# Editing a nanobody against phosphatidylethanolamine-binding protein

Target, phosphatidylethanolamine-binding protein from Sordariomycetes: MSQVTKSFEEHNIIPDVLPAGTQVPHNLGIHWPKVNLRAPGDRLHRDEVQETPTITTDLKPKDADTQEYVLLMVDPDLTHYNDRTFGQVRHWLVPKVKLSSDGNVSINQAATISPYVGPAPLAAHLVVGESRPSRYTFLLLKHRTAGPPAVLDPDTLKAHYEGDAGQFGGEMQNVIDRMGFDTAVFMQKNGLEVVAGTFMFVEGNVKSTLANAGLLATGVAQKVAGQ

Starting nanobody (VHH), numbered sequentially along the chain: DVQLVESGGGLVQPGGSLRLSCAASGFGDRIEAMGWFRQAPGKEREFIGGIITVLDATYYAVSVKGRFTISRDNSKNTLYLQMNSLRPEDTAVYYCAAKAYDKDKGYKGKNYWGQGTLVTVSS

Backbone model:
């Protein structure tokens, strides 16, 4: 059992995000300008993890130039630690990811389905008072069968999680589209299996969050200011 | 049984104000988002504003920004729409909507609609 699998079981990433019995054989390194996530479960500061990171892995594929992967980042703790009532928040989703022989993970920005959104504005820990750390989980996924990977698109993803009703407008709909995500269902529907992963706890208080986010414009900032 | 019930509609003069309520029952803690829509005669249903409940974040369409205010009470199951500076073009049936998790469908959410309440803005 790999170090990643042990850590995921210890911190309930298995089974909260990945099905029970899942093996995660390889690690991901996640790199921001000022900080690195080097081991599963590291605690990082919210303000330092907002920019789109770069990614490394110890996975050494035999056919690196031809194999494509899917990169996924989720937060399973939107309301409460280990609360699955509202599903997961999808922070990043990129198909057509390739690995280089030096361990770098190459991201095609034009293929990105869900651009990176750093921890904070989409989660309940924006609520005034003591915040709770979320288990921000990064996964590298591979198709189980040979052949071209399934095409992932935003409308197919929405159909899994929105039901039959009409859309909410604009910016609200963009946030809603990332909520209610189910990693296990997503993997099953797309024939994907996990090959590498990591996770972090993110810390920071409401005051620093209020200073940083454009999403504070109407609701939480008005309540904090006494509105 | 889940239900959304709008109230507070009526006849009001231009420049007036009106407050709509949407009572949500039977949802428990499952509501992810709530919103207001309107449909004028012969027009398509239009999103006018909403709230993502767990974020306590509100959103507004450009056509009503600055005139309409969305709020929710402490129970999180009643949504309000305060409409100020009303114009004849605000005449419509106003619908409450909610997106909520349905236990029988796993994490797949479902949208629910109320029956609507008529707002008429006329001299």
């Amino acid at each position: 059992m790999s170090q990643v699998t042990k850590s995921f079981e210890e911190h309930n990433i298995i089974p909260d995000v990945l099905p029970a019995g899942t093996q995660v054989p390889h690690n991901l390194g996640i790199h921001w300008p000022k900080v690195n996530l080097r081991a599963p479960g590291d605690r990082l500061h919210r303000d330092e993890v907002q920019e789109t990171p770069t990614i490394t892995t110890d996975l050494k594929p035999k056919d690196a130039d031809t194999q494509e992967y899917v990169l996924l980042m989720v937060d399973p703790d939107l309301t409460h630690y280990n609360d699955r009532t509202f599903g997961q928040v999808r922070h990043w989703l990129v198909p057509k990811v390739k690995l280089s022989s030096d361990g770098n993970v190459s991201i095609n920005q034009a293929a990105t389905i869900s651009p990176y959104v750093g921890p904070a504005p989409l989660a309940a820990h924006l609520v005034v008072g003591e915040s709770r750390p979320s288990r921000y989980t990064f996964l590298l996924l591979k198709h189980r069968t040979a052949g071209p990977p399934a095409v992932l698109d935003p409308d197919t993803l929405k159909a899994h999680y929105e039901g039959d009703a009409g859309q909410f407008g604009g910016e609200m709909q963009n946030v809603i589209d990332r909520m209610g995500f189910d990693t296990a269902v997503f993997m099953q529907k797309n024939g994907l299996e996990v090959v590498a992963g990591t996770f972090m706890f993110v810390e920071g208080n409401v005051k620093s969050t209020l200073a940083n986010a454009g999403l504070l414009a109407t609701g939480v900032a008005q309540k904090v200011a006494g509105q | 049984d889940v239900q959304l019930v709008e109230s507070g509609g009526g006849l009001v003069q231009p420049g007036g104000s009106l407050r709509l309520s949407c009572a949500a029952s039977g949802f428990g803690d499952r509501i992810e988002a709530m919103g207001w829509f309107r449909q004028a005669p012969g027009k398509e249903r239009e999103f006018i504003g909403g709230i993502i409940t767990v974020l306590d974040a509100t959103y507004y369409a450009v056509s009503v920004k600055g005139r309409f205010t969305i709020s929710r009470d402490n129970s999180k199951n009643t949504l309000y729409l305060q409409m100020n500076s009303l114009r004849p073009e605000d005449t419509a049936v106003y619908y409450c909507a909610a997106k909520a998790y349905d236990k029988d469908k796993g994490y797949k959410g479902k949208n629910y609609w109320g029956q609507g309440t008529l707002v008429t803005v006329s001299s």

All structures and binding effects here were computed, not measured, and may be mistaken.

## Step 1: V54P

V54P changed a CDR2 valine that lay against target loop residues L78, T79 and F86. The edit left the nanobody a stronger predicted binder, and this variant became the baseline, the best design so far on which edits were made. P54 kept only the F86 contact, so the contacts did not explain the gain. Proline restricts the backbone and may have steadied CDR2.

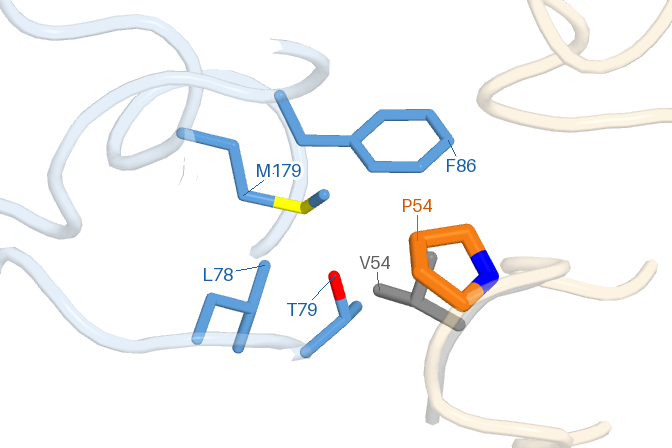
V54P with target L78, T79, F86 and M179, showing the old side chain in gray, the new one in orange and target residues in blue. Each close-up shows one of several predicted models, with close polar atoms joined by dashes; only those that persist from model to model count as bonds in the text.

## Step 2: A57S

A57S added a hydroxyl to a CDR2 alanine that grazed target V220. Relative to the baseline, it made the nanobody an equivalent binder in the prediction, and it was not kept. S57 had no consistent target contact, suggesting that this position was too peripheral for such a small change to matter.

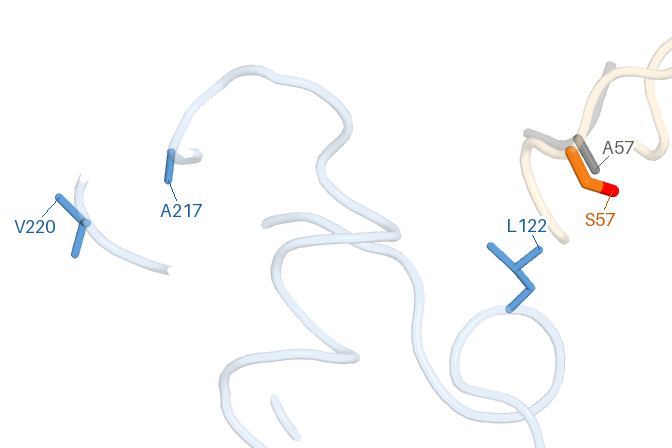
A57S with target L122, A217 and V220.

## Step 3: K108D

K108D reversed the charge of a CDR3 lysine that rested on Y161, in a target strand. With this edit, the modelled complex seemed far more loosely bound, and K108 stayed. The variant could not be placed reliably on the target. A short carboxylate may have been a poor substitute for lysine's long chain against the ring, particularly near the target's acidic E162.

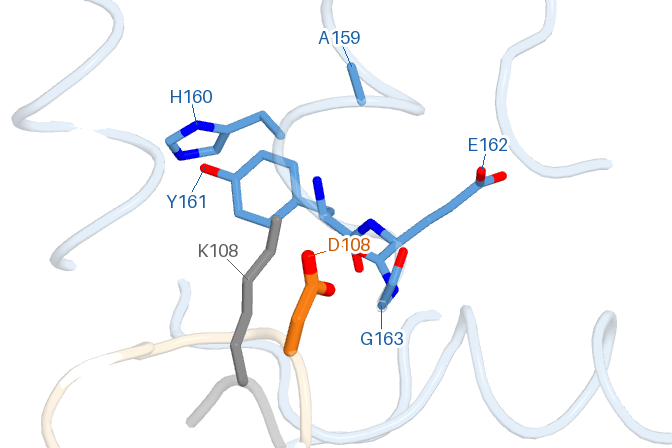
K108D laid onto the earlier design's pose, with target A159 through G163.

## Step 4: Y101D

Y101D replaced a CDR3 tyrosine that brushed target R84 and T85. It left the nanobody a much weaker predicted binder and was discarded. No dependable binding geometry emerged, so the new contacts were unknown. Since the tyrosine had touched so little, the cost may have come from introducing a charge that is hard to strip of water, more than from losing the ring.

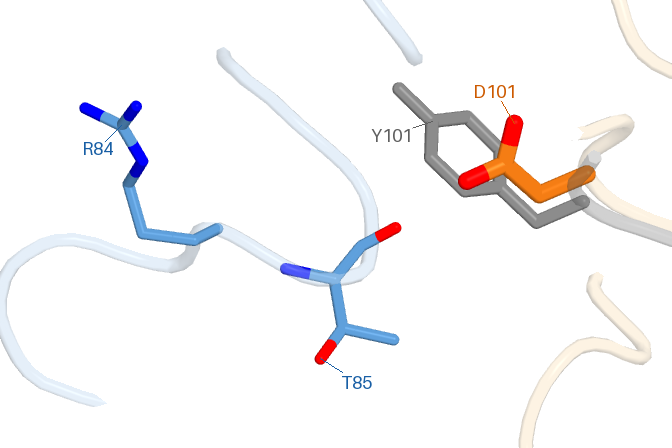
Y101D laid onto the earlier design's pose, with target R84 and T85.

## Step 5: I52M

I52M altered a CDR2 isoleucine nestled against a hydrophobic target patch, formed by helical M172, V175 and I176 and loop residue M179. Relative to the baseline, it made the nanobody a far poorer predicted binder, so I52 remained. M52 touched the same patch, and binder Y107 gained a hydrogen bond to target H160. The contacts did not explain the loss, but flexible methionine may have fitted less snugly than compact, β-branched isoleucine.

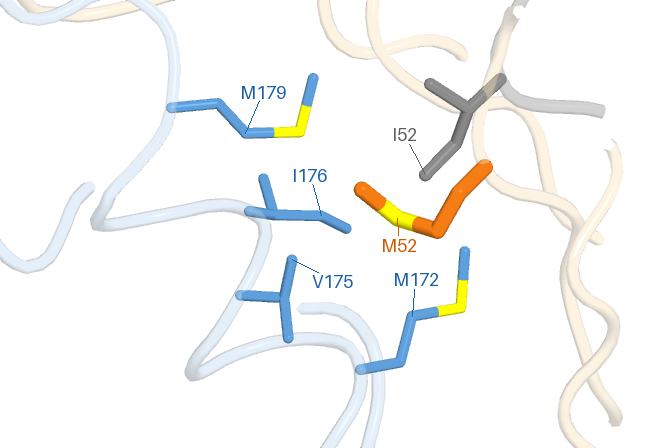
I52M with target M172, V175, I176 and M179.

## Step 6: Y107A

Y107A removed a CDR3 ring that only skimmed target G180. With this edit, the computed complex seemed about as tightly bound, and the baseline was unchanged. The nanobody shifted on the target, leaving A107 in faint contact with target H160. The tyrosine apparently contributed little in this design, or the shift made up for its loss.

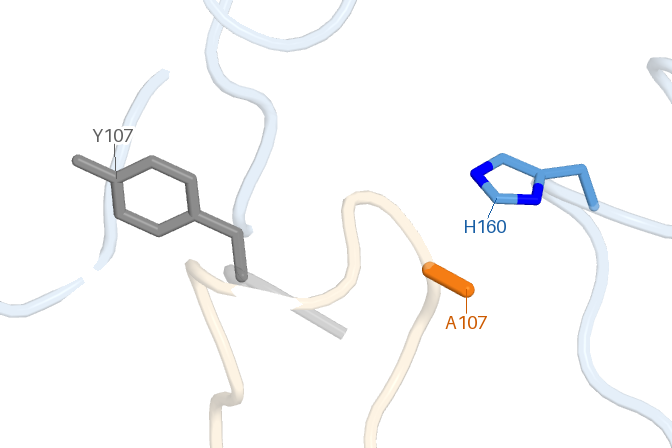
Y107A with target H160, the old binder laid onto the new pose.

## Step 7: Y59R

Y59R replaced a CDR2 tyrosine lying against E171 and M172 of the target helix. It left the nanobody a much weaker binder in the prediction and was dropped. R59 formed a salt bridge with E171 and still met M172, but binder F47 lost target M172 and binder I52 lost target M179. The ring probably supported hydrophobic packing that was worth more than the new charge pair.

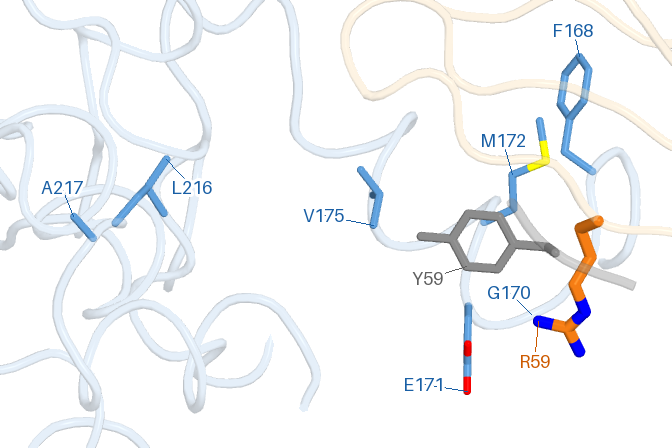
Y59R with target residues including F168, E171, M172 and V175.

## Step 8: I31V

I31V shortened a CDR1 isoleucine in glancing contact with target F86. Relative to the baseline, it gave an equivalent predicted binder and was not adopted. V31 touched F86 just as lightly, so the missing methyl group had probably done little at the interface.

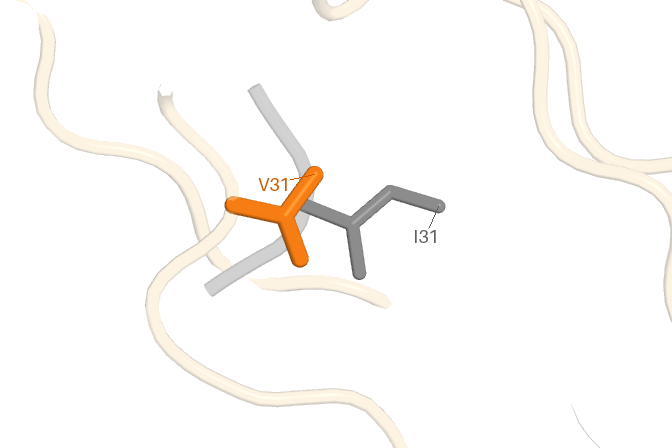
I31V, with no target residue close enough to be drawn.

## Step 9: E32P and Y101F

E32P replaced a CDR1 glutamate set against target F86 and M179, while Y101F removed the hydroxyl from the CDR3 tyrosine near target R84 and T85. With both edits, the modelled complex seemed more tightly bound, and they joined V54P in the baseline.

P32 kept the F86 contact, and F101 settled against target F86, M179 and G180. Removing a charge and a hydroxyl plausibly suited this nonpolar surface, although neither edit was tested alone.

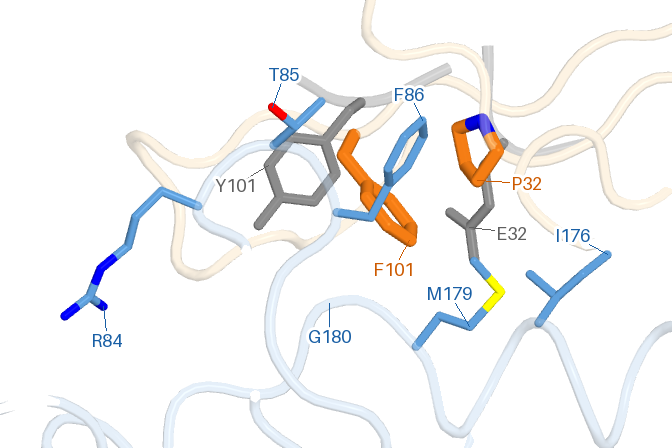
E32P and Y101F with target R84, T85, F86, I176, M179 and G180.

## Step 10: I31L and P32Y

I31L and P32Y changed adjacent CDR1 residues, of which I31 grazed target F86 and P32 sat against it. The pair left the nanobody a weaker predicted binder and was set aside. L31 stayed marginal, Y32 reached target F86 and I176, and binder Y107 gained a hydrogen bond to the F86 backbone. Losing proline's rigidity may have outweighed the added contacts, but the leucine could also have contributed.

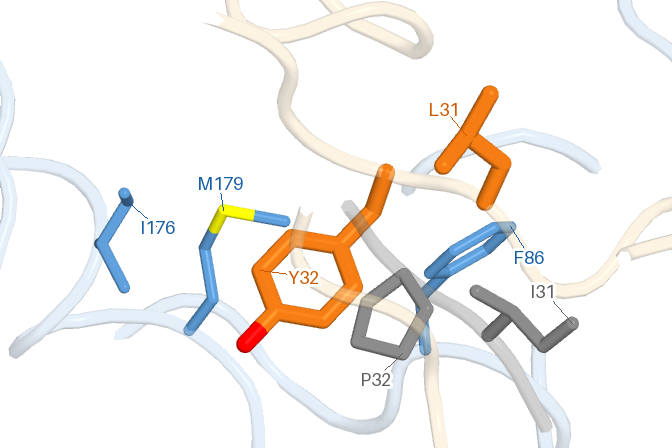
I31L and P32Y with target F86, I176 and M179.

## Step 11: I52F

I52F put a ring in place of the CDR2 isoleucine on target M172, V175, I176 and M179. Relative to the baseline, it made the nanobody a far poorer predicted binder, and I52 was retained.

F52 met the same residues, but the nanobody moved. Its P32 reached target M179, its Y59 reached target G169, and its K99 formed a salt bridge with target D177. Meanwhile binder F47 lost target M172, and binder P54 lost target L78 and M179. Together with I52M, this suggested that the patch selected for shape as well as hydrophobicity.

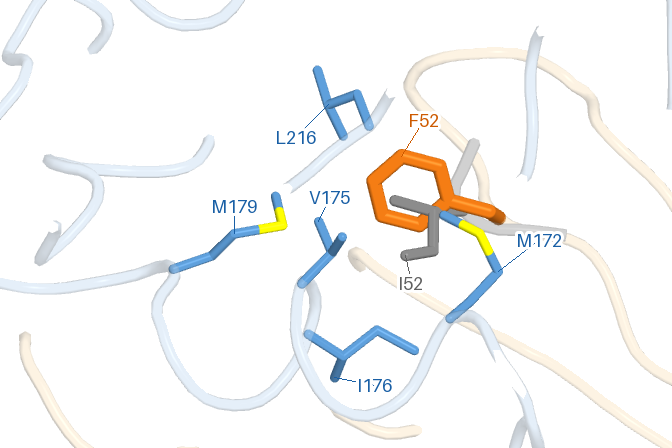
I52F with target M172, V175, I176, M179 and L216.

## Step 12: F101L

F101L swapped the CDR3 ring on target F86, M179 and G180 for a smaller aliphatic group. With this edit, the computed complex seemed more loosely bound, so F101 stayed. L101 held only F86. Binder P54 lost target M179, and binder Y107 traded target G180 for I176. Leucine may have loosened the local packing without gaining enough elsewhere.

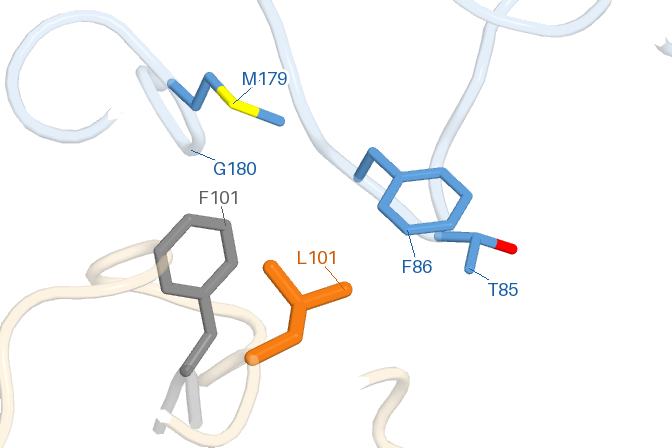
F101L with target T85, F86, M179 and G180.

## Step 13: G50D and I51F

G50D and I51F enlarged two CDR2 residues that each lightly touched target M172. They left the nanobody a much weaker predicted binder, and neither was kept.

D50 lay against target F168 and hydrogen-bonded to the backbone of target G169, while F51 found no stable partner. In the shifted pose, binder R30 gained target T85 and F86, and binder P32 gained target M179. However, binder A33 lost target I176, and binder F47 lost target F168 and M172. A carboxylate probably suited this hydrophobic region poorly, though the bulk of F51 may also have distorted CDR2.

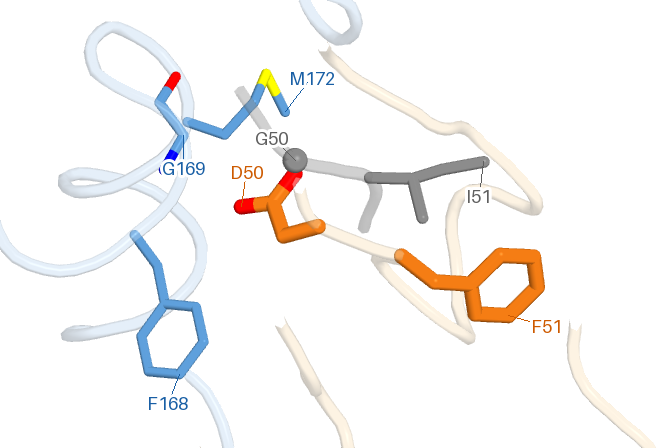
G50D and I51F with target F168, G169 and M172.

## Step 14: K99T and F101L

In CDR3, K99T shortened a lysine resting on target I176, and F101L again removed the ring from target F86, M179 and G180. Relative to the baseline, the pair made an equivalent predicted binder and was not carried forward.

T99 contacted target F168, and L101 contacted target G180, which binder Y107 lost. Because F101L alone had been unfavorable, K99T appeared to offset it, perhaps through the F168 contact. Its effect alongside F101 was not tested.

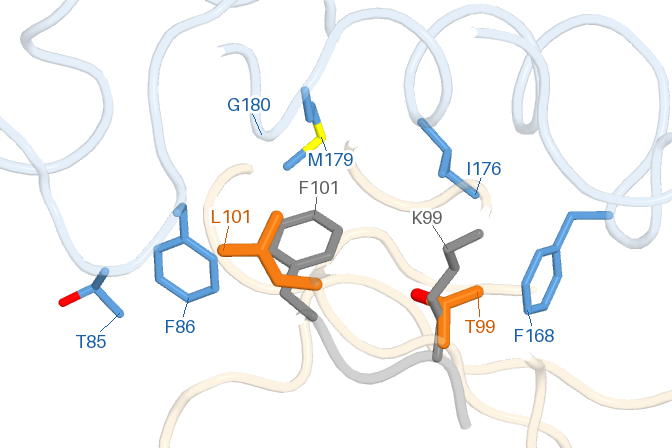
K99T and F101L with target T85, F86, F168, I176, M179 and G180.

## Step 15: F101P

F101P replaced the same CDR3 ring, seated on target F86, M179 and G180, with proline. With this edit, the modelled complex seemed about as tightly bound, and the baseline kept F101.

P101 made no lasting target contact, but new hydrogen bonds linked binder K99 to target Q167, binder Y107 to the target F86 backbone, and binder K108 to the target H160 backbone. These may have compensated for the lost packing, implying that a ring at 101 was not essential.

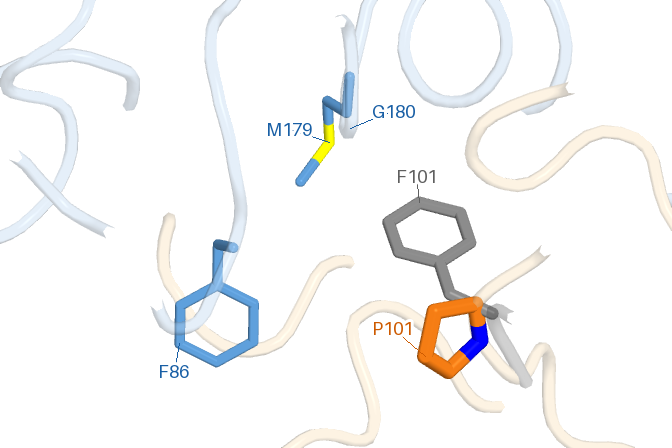
F101P with target F86, M179 and G180.

## Step 16: G106P

G106P replaced a flexible CDR3 glycine that just reached target G180. Relative to the baseline, it made the nanobody a better predicted binder and was carried forward.

P106 itself had no persistent target contact, but the nanobody repositioned. Its framework residue F37 gained target G166, framework R45 formed a salt bridge with target D164, and CDR3 K99 met target Y161. The proline probably acted indirectly, favoring a loop shape that let other residues engage.

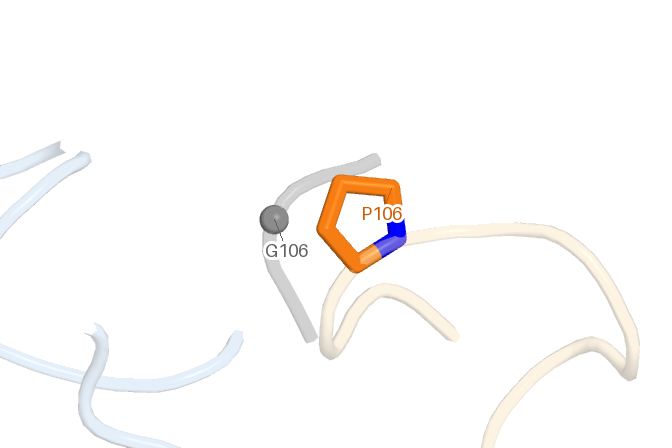
G106P with the old binder laid onto the new pose and no target residue close enough to be drawn.

## Step 17: R30K and P32M

In CDR1, R30K replaced an arginine hydrogen-bonded to the backbone of target T85, and P32M replaced the proline on target F86. With both edits, the computed complex seemed far more loosely bound, and the baseline stood.

K30 only brushed F86, while M32 touched target F86 and M179. The pose moved, and the F37, R45 and K99 contacts that the binder had gained with G106P disappeared. Losing the arginine's hydrogen bond, the proline's rigidity or both could have been responsible.

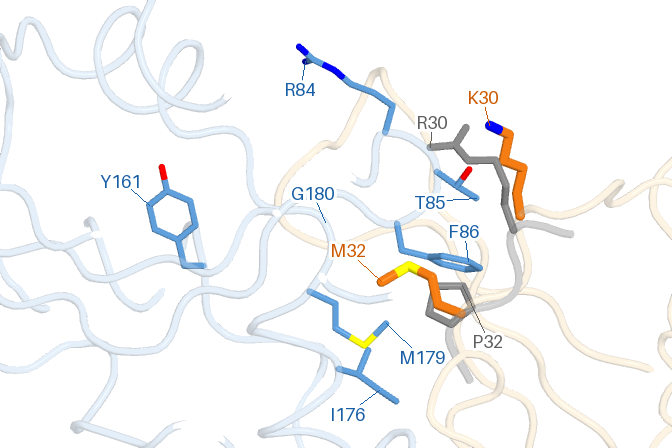
R30K and P32M with target residues including T85, F86, Y161 and M179.

## The design with E32P, V54P, Y101F and G106P

The best design overall came from step 16: DVQLVESGGGLVQPGGSLRLSCAASGFGDRIPAMGWFRQAPGKEREFIGGIITPLDATYYAVSVKGRFTISRDNSKNTLYLQMNSLRPEDTAVYYCAAKAFDKDKPYKGKNYWGQGTLVTVSS

It was predicted to bind far better than the starting nanobody, and its interface was modelled with confidence.

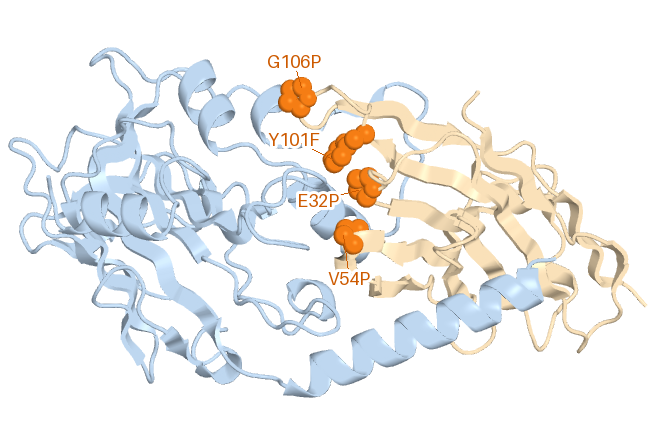
The whole final complex, with the target pale blue, the binder pale orange and the side chains changed by E32P, V54P, Y101F and G106P as orange spheres.

## What the predictions favored against this target

The predictions favored closely fitted hydrophobic side chains around target F168, M172, V175, I176 and M179. On the binder, that meant β-branched isoleucine at 52 and aromatic tyrosine at 59, accompanied by the unedited framework residues F37 and F47. Target F86 was best served by nonpolar binder residues P32, P54 and F101, although the ring at 101 could be spared when other contacts appeared. Prolines at 54 and 106 each improved predicted binding, probably by shaping their loops.

Along target H160 to G166, the best design used backbone hydrogen bonds involving binder Y107, G109, N111 and W113, plus the salt bridge from R45. Y107 also had extensive side-chain contacts there and around target F86, so its earlier tolerance of alanine might not carry over.

The predictions argued against aspartate at binder positions 101 and 108, methionine or phenylalanine at 52, arginine at 59, and leucine at 101 on its own. They also disfavored the paired edits that enlarged G50 and I51 or replaced P32 along with a nearby CDR1 residue. Several of these variants gained a hydrogen bond or salt bridge and still lost predicted affinity, so preserving the existing hydrophobic fit appeared to matter more than adding a polar contact.